# Substitutions in a nanobody designed against a bacterial recombinase

The starting design was a 115-residue nanobody (VHH) modelled against a bacterial recombinase. All structures and binding effects described here were computed, and none was measured.

Target sequence: MAKKPNKATKELYKKAVNFGCVVCKLHMGVYTEPCIHHLTGAGMGKKSDKIIPLCHTHHQGIEGIHHIGTKKWEKKFGSQSDLAQYFLAQD

Starting design: QVQLQESGGGLVQAGGSLRLSCAVSGITLSASLFYWYRQAPGKQRELVAIIAVDGGTSYADSAKGRFTISRDNTKNTVYLQMDNLKPEDTAVYYCNARHNFVSYWGQGTQVTVSS

Residues are numbered sequentially along each chain, not by an antibody scheme.

The nanobody lay across three helical stretches of the target. From CDR1, Leu33 packed on target Leu26 and His27. In CDR2, Ile50, Ala52 and Ser58 gathered around target Tyr86, with Ala52 also touching Leu26. Binder Val53 rested on Leu26, His27 and Met28 and made a backbone-to-backbone hydrogen bond with Leu26. Binder Asp54 formed a salt bridge with Lys25, while the backbones of Thr57 and Tyr59 hydrogen-bonded to target Gln90 and Gln85, respectively.

The framework residues Tyr37 and Leu47 met target Asp82. From CDR3, Arg98 and Phe101 reached the surface around target His27 and Lys76. Each trial made one substitution in the working design, meaning the best design so far.

## Trial 1: F101L

The binder with F101L was predicted to bind far less avidly than the starting design. In CDR3, Phe101 had packed on target His27, Met28, Lys76 and Phe77, but the leucine variant could not be placed reliably on the target. Leucine is hydrophobic too, so the loss suggested that the ring's size or flat shape mattered.

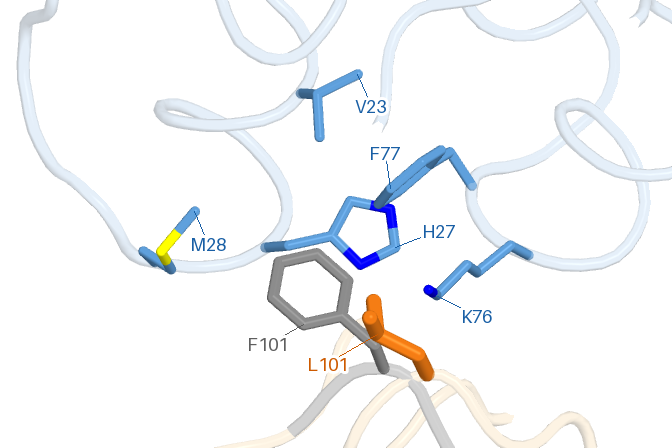
F101L near target His27, Met28, Lys76 and Phe77, with the old side chain in gray, the new one in orange and target residues in blue. Here and below, any dashes link polar atoms that lie close in one sampled model; the text counts only contacts that most of the models share.

## Trial 2: G56R

In this model, G56R left the binder no better or worse at binding. Gly56 in CDR2 had only grazed target Tyr86, and arginine brushed Phe19, Tyr86 and Gln90 without settling on them. The binder's Asp54 salt bridge and Tyr59 hydrogen bond disappeared at no apparent net cost. Glycine was kept.

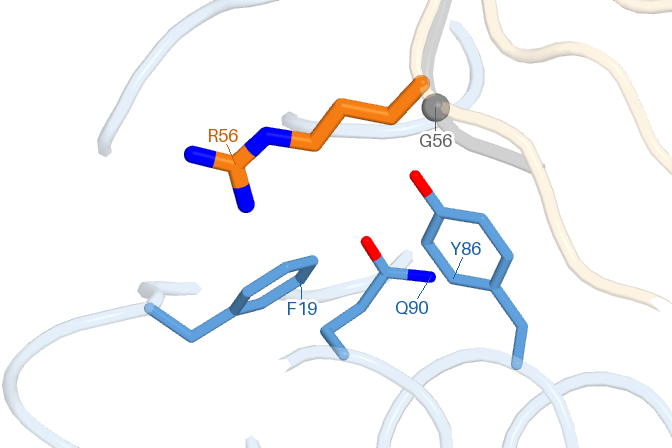
G56R beside target Phe19, Tyr86 and Gln90.

## Trial 3: L33K

Introducing L33K sharply lowered the predicted affinity. Leu33 in CDR1 had rested on target Leu26 and His27, whereas the lysine variant had no convincing bound arrangement. Lysine probably brought a charge into a largely nonpolar contact, where shedding its water would be costly.

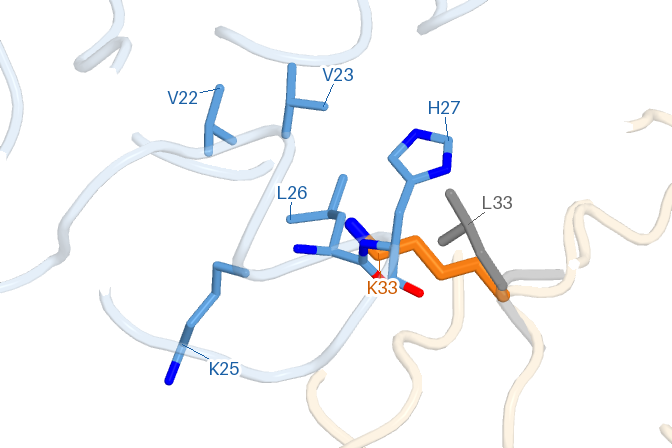
L33K laid onto the earlier design's pose, near target Lys25, Leu26 and His27.

## Trial 4: T57I

Against the working design, T57I was computed to bind more strongly. Position 57 in CDR2 hydrogen-bonded to target Gln90 through its backbone both before and after, so the contacts did not explain the gain. Isoleucine kept threonine's branched shape while replacing the hydroxyl with hydrocarbon. T57I was carried forward.

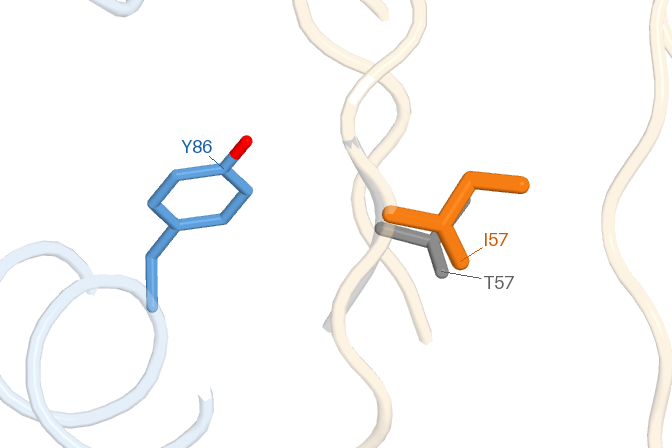
T57I with target Tyr86.

## Trial 5: G56A

Built into the working design, G56A loosened the modelled binding. Alanine skimmed target Tyr86 much as glycine had, while binder Val53 lost its packing on Met28. The loop may have shifted, but simple crowding was an unlikely cause, since the much larger arginine had been tolerated.

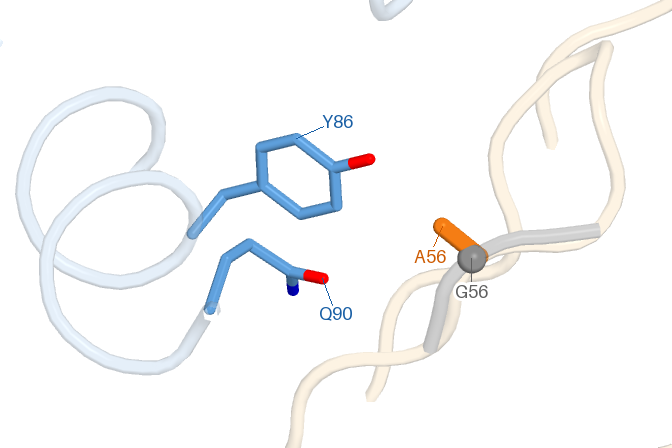
G56A beside target Tyr86 and Gln90.

## Trial 6: I57M

With I57M, predicted affinity stayed at about the level of the working design. The backbone hydrogen bond to target Gln90 persisted, although the one from binder Tyr59 to Gln85 was lost. Unbranched methionine served about as well as isoleucine, hinting that nonpolar character counted for more than shape here. Ile57 stayed.

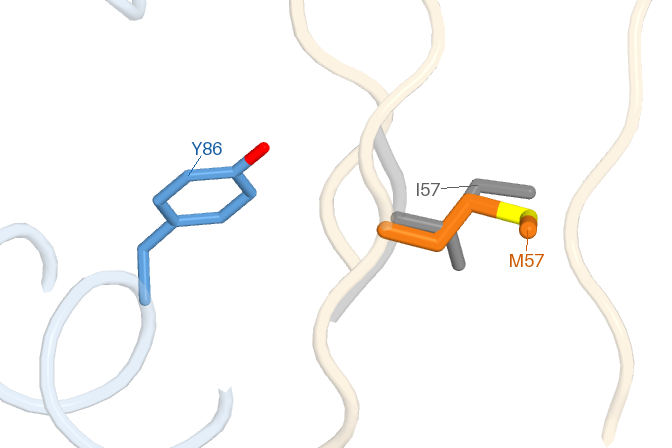
I57M with target Tyr86.

## Trial 7: D54Y

The binder with D54Y was expected to bind much less avidly than the working design. Asp54 in CDR2 had paired with target Lys25, while tyrosine packed on Gly29 in the nearby loop, and binder Val53 slipped off Met28. A bulky neutral ring seemed a poor substitute for a short carboxylate next to a lysine.

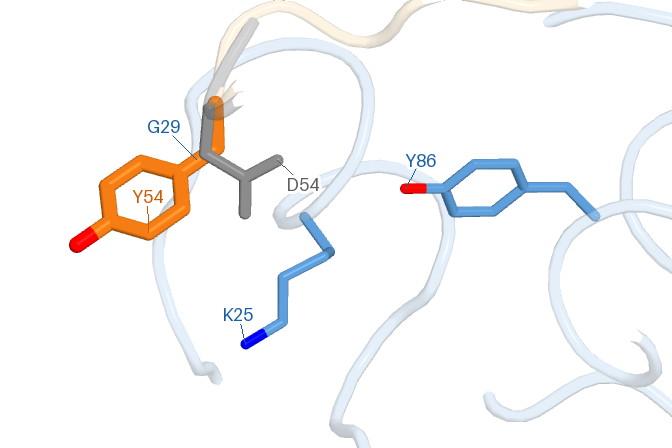
D54Y near target Lys25, Gly29 and Tyr86.

## Trial 8: S58A

S58A appeared to make the binder better at binding in the model. Both serine and alanine packed on target Tyr86, and removing the hydroxyl may have given that ring a more suitable, nonpolar neighbour. The gain came even though binder Val53 lost its contact with Met28 and Tyr59 its hydrogen bond to Gln85. S58A joined T57I in the working design.

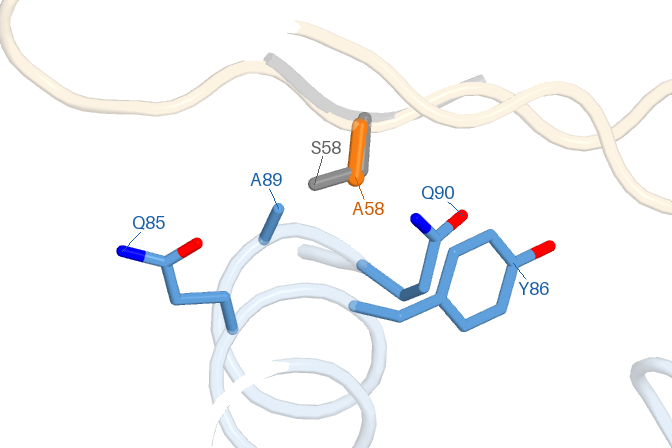
S58A among target Gln85, Tyr86, Ala89 and Gln90.

## Trial 9: L33I

Introducing L33I left the predicted affinity about where it was. Isoleucine covered target Leu26 and His27 as leucine had, though binder Phe101 no longer packed on Met28. Set beside the lysine result, this suggested that the position needed a hydrophobic side chain but allowed different branching. Leu33 was retained.

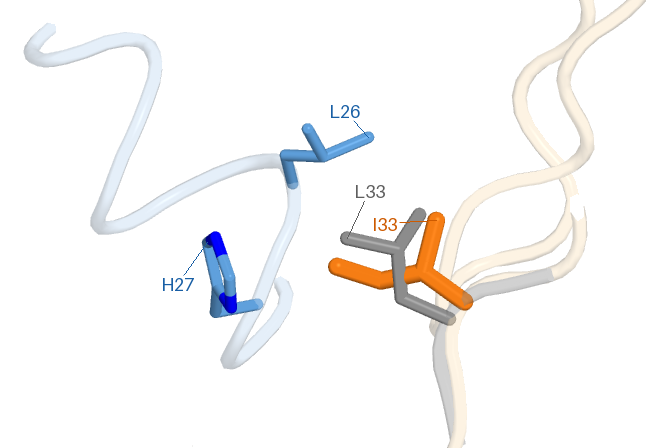
L33I with target Leu26 and His27.

## Trial 10: D54F

Compared with the working design, D54F gave weaker predicted binding. Like tyrosine, phenylalanine gave up the salt bridge to target Lys25 and lay against Gly29. Both rings had now fallen short of aspartate. Because the bridge had vanished with G56R at no net cost, their bulk may have mattered as well as the missing charge.

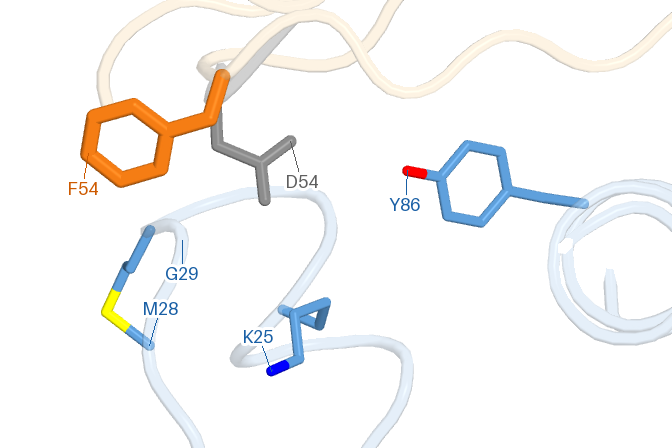
D54F near target Lys25, Met28, Gly29 and Tyr86.

## Trial 11: F101Y

Placed in the working design, F101Y preserved the modelled binding. Tyrosine packed on the same target residues as phenylalanine: His27, Met28, Lys76 and Phe77. The shared ring evidently did the work, and the hydroxyl brought no clear benefit or penalty. Phe101 remained.

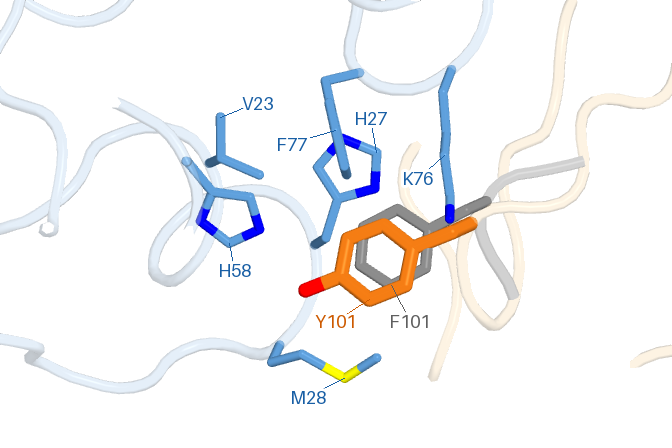
F101Y among target His27, Met28, Lys76 and Phe77.

## Trial 12: F101Q

With F101Q, predicted affinity fell below that of the working design. Glutamine held on to target Phe77 but lost His27, Met28 and Lys76. A flexible, polar side chain apparently could not span the patch as an aromatic ring did.

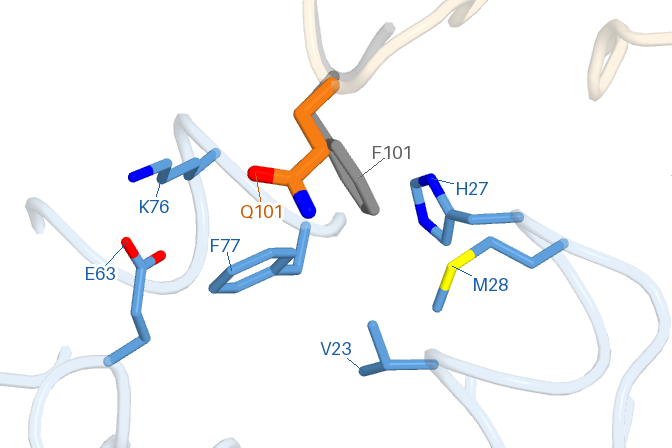
F101Q near target His27, Met28, Lys76 and Phe77.

## Trial 13: A52E

The binder with A52E was predicted to bind far less avidly than the working design. Ala52 in CDR2 had sat against target Leu26 and Tyr86, and with glutamate no dependable complex emerged. The longer, charged side chain probably fitted neither the space nor the hydrophobic surroundings.

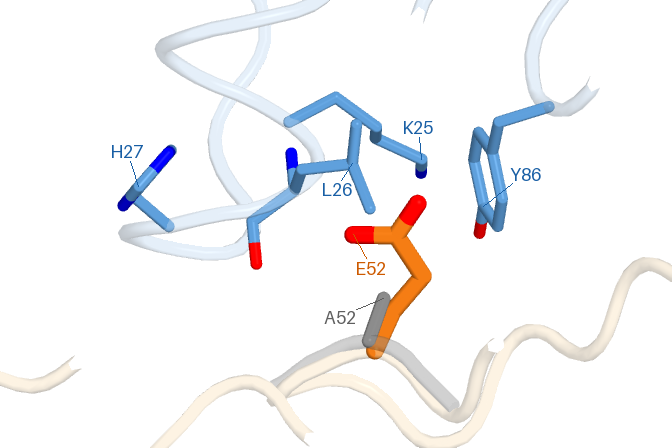
A52E laid onto the earlier design's pose, near target Lys25, Leu26, His27 and Tyr86.

## Trial 14: F101I

In the model, F101I left the binder worse at binding. Isoleucine kept target His27, Lys76 and Phe77 but did not reach Met28. Every non-aromatic replacement tried here had now lost ground, consistent with a preference for a ring. The contacts did not show why leucine, tried in the starting design, had suffered more.

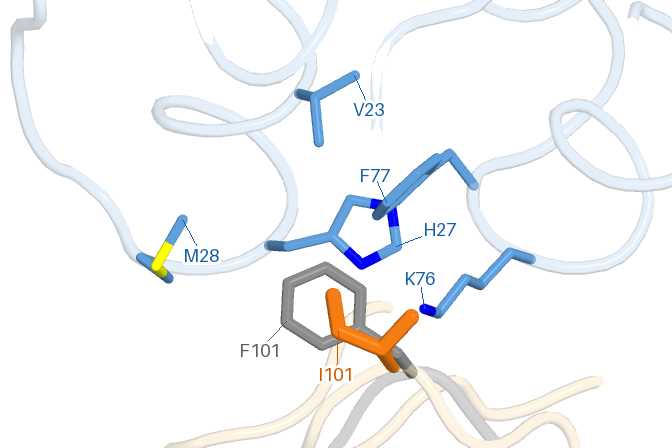
F101I near target His27, Met28, Lys76 and Phe77.

## Trial 15: R98W

Introducing R98W raised the predicted affinity. Arg98 in CDR3 had packed on target His27 and hydrogen-bonded to the backbone of Lys75 and Lys76. Tryptophan gave up those bonds and spread over His27, Lys75, Lys76, Phe77 and Gly78, where a helix runs into a loop.

The broad indole surface seemed to be worth more than the polar bonds, and removing a positive charge near the target's lysines may also have helped. R98W was carried forward with T57I and S58A.

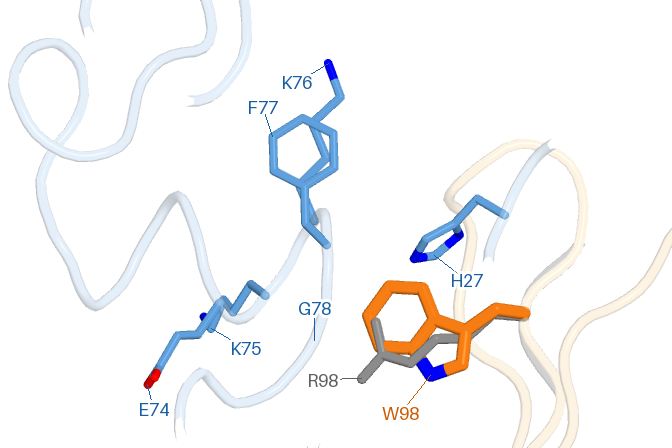
R98W beside target His27, Lys75, Lys76, Phe77 and Gly78.

## Trial 16: A58D

Relative to the working design, A58D was computed to bind far more weakly. Ala58 had packed on target Tyr86, and the aspartate variant's position on the target was uncertain. Alanine, serine and aspartate thus fared progressively worse with rising polarity, suggesting that a carboxylate was costly to bury against this ring.

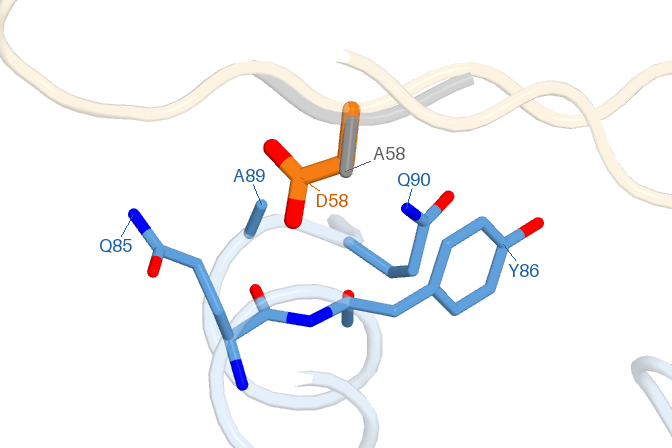
A58D laid onto the earlier design's pose, near target Gln85, Tyr86, Ala89 and Gln90.

## Trial 17: Y35K

Built into the working design, Y35K greatly loosened the modelled binding. Tyr35 in CDR1 had only lightly touched target Leu26, Asp82 and Leu83. Lysine formed a salt bridge with Asp82, so the new contact alone did not account for the loss. The ion pair may not have repaid the cost of removing a ring and placing a charge near the target's leucines.

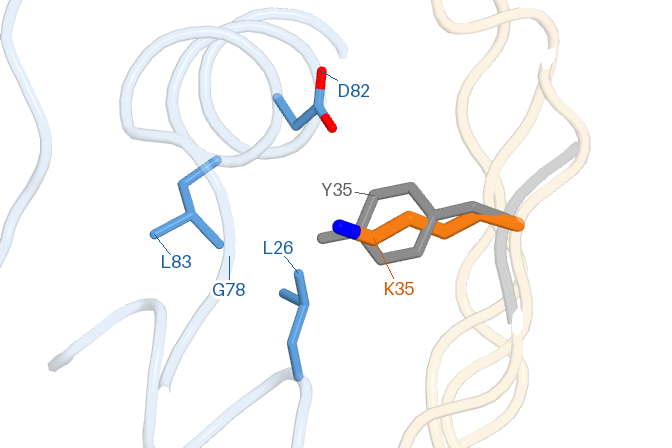
Y35K near target Leu26, Asp82 and Leu83.

## Trial 18: W98L

With W98L, predicted affinity dropped from that of the working design. Leucine kept target His27 and Phe77 but let go of Lys75, Lys76 and Gly78. Binder Phe101 picked up a contact with Lys76, which did not make up the difference. Leucine is also uncharged and hydrophobic, so tryptophan's advantage over it probably lay in its breadth.

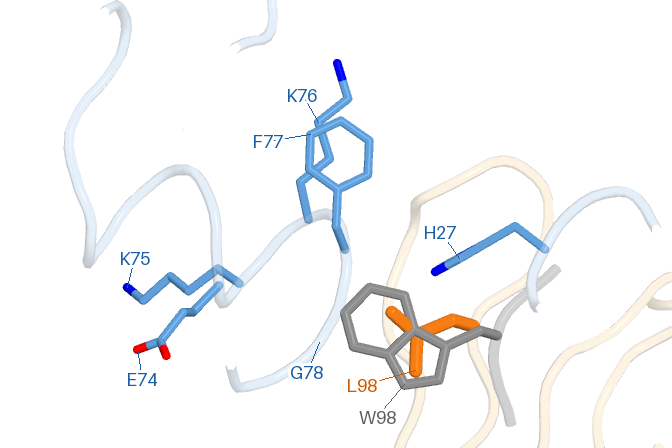
W98L beside target His27, Lys75, Lys76, Phe77 and Gly78.

## Trial 19: Y35W

The binder with Y35W was expected to bind less avidly than the working design. Tryptophan packed on target Asp82 and Leu83, which tyrosine had merely brushed, yet closer contact brought no benefit. The larger ring may have crowded the interface. As with lysine, the result suggested that tyrosine fitted better than its light contacts implied.

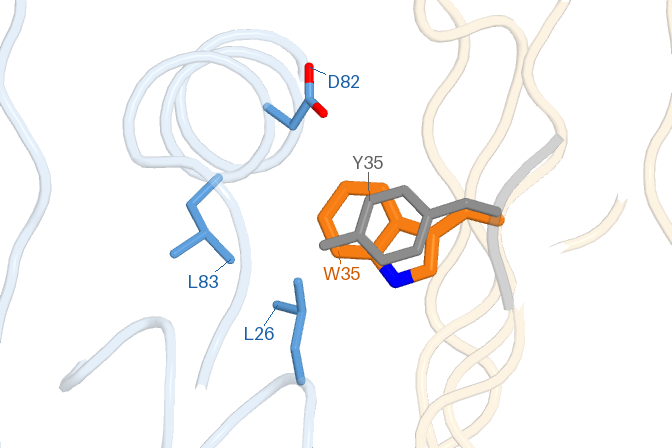
Y35W near target Leu26, Asp82 and Leu83.

## The final design

The best design overall was T57I/S58A/R98W, predicted to bind far better than the starting design and with a confidently modelled interface.

Final sequence: QVQLQESGGGLVQAGGSLRLSCAVSGITLSASLFYWYRQAPGKQRELVAIIAVDGGIAYADSAKGRFTISRDNTKNTVYLQMDNLKPEDTAVYYCNAWHNFVSYWGQGTQVTVSS

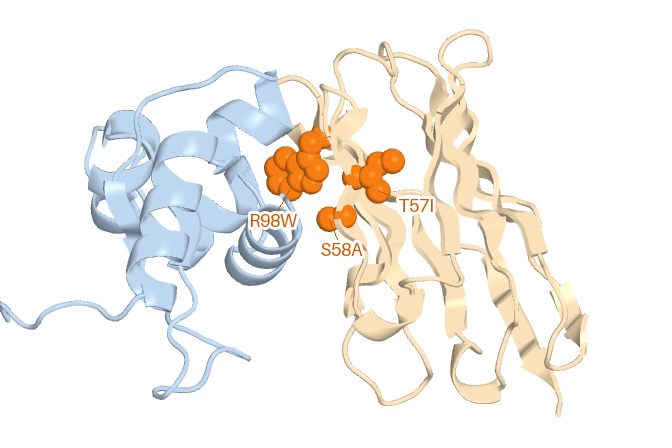
The whole final complex, with the target in pale blue, the binder in pale orange and the side chains that differ from the start as orange spheres.

## What this target wants from a binder

The predictions favored aromatic coverage of the target surface around His27 and Phe77. Tryptophan at binder position 98 extended that coverage across Lys75 to Gly78, and phenylalanine or tyrosine at 101 reached Met28. The non-aromatic residues tried at either position did less well.

Around target Leu26 and Tyr86, they favored nonpolar side chains: leucine or isoleucine at binder position 33, and alanine at 52 and 58. Isoleucine or methionine suited position 57, whose backbone bonded to Gln90. Aspartate was preferred at 54, opposite target Lys25, and tyrosine at 35. Position 56 accepted glycine or arginine but did worse with alanine.

Binder Tyr37 and Leu47 against Asp82, Ile50 against Tyr86, and Val53 with its backbone bond to Leu26 also formed part of the final interface. They were never varied, so their preferences remained untested.

The changes to avoid, by these predictions, were new charges at binder positions 33, 35, 52 and 58, aromatic rings at 54, and a larger ring at 35. A new salt bridge or closer packing did not guarantee stronger predicted binding, and some hydrogen bonds could be given up in a design that fared better overall.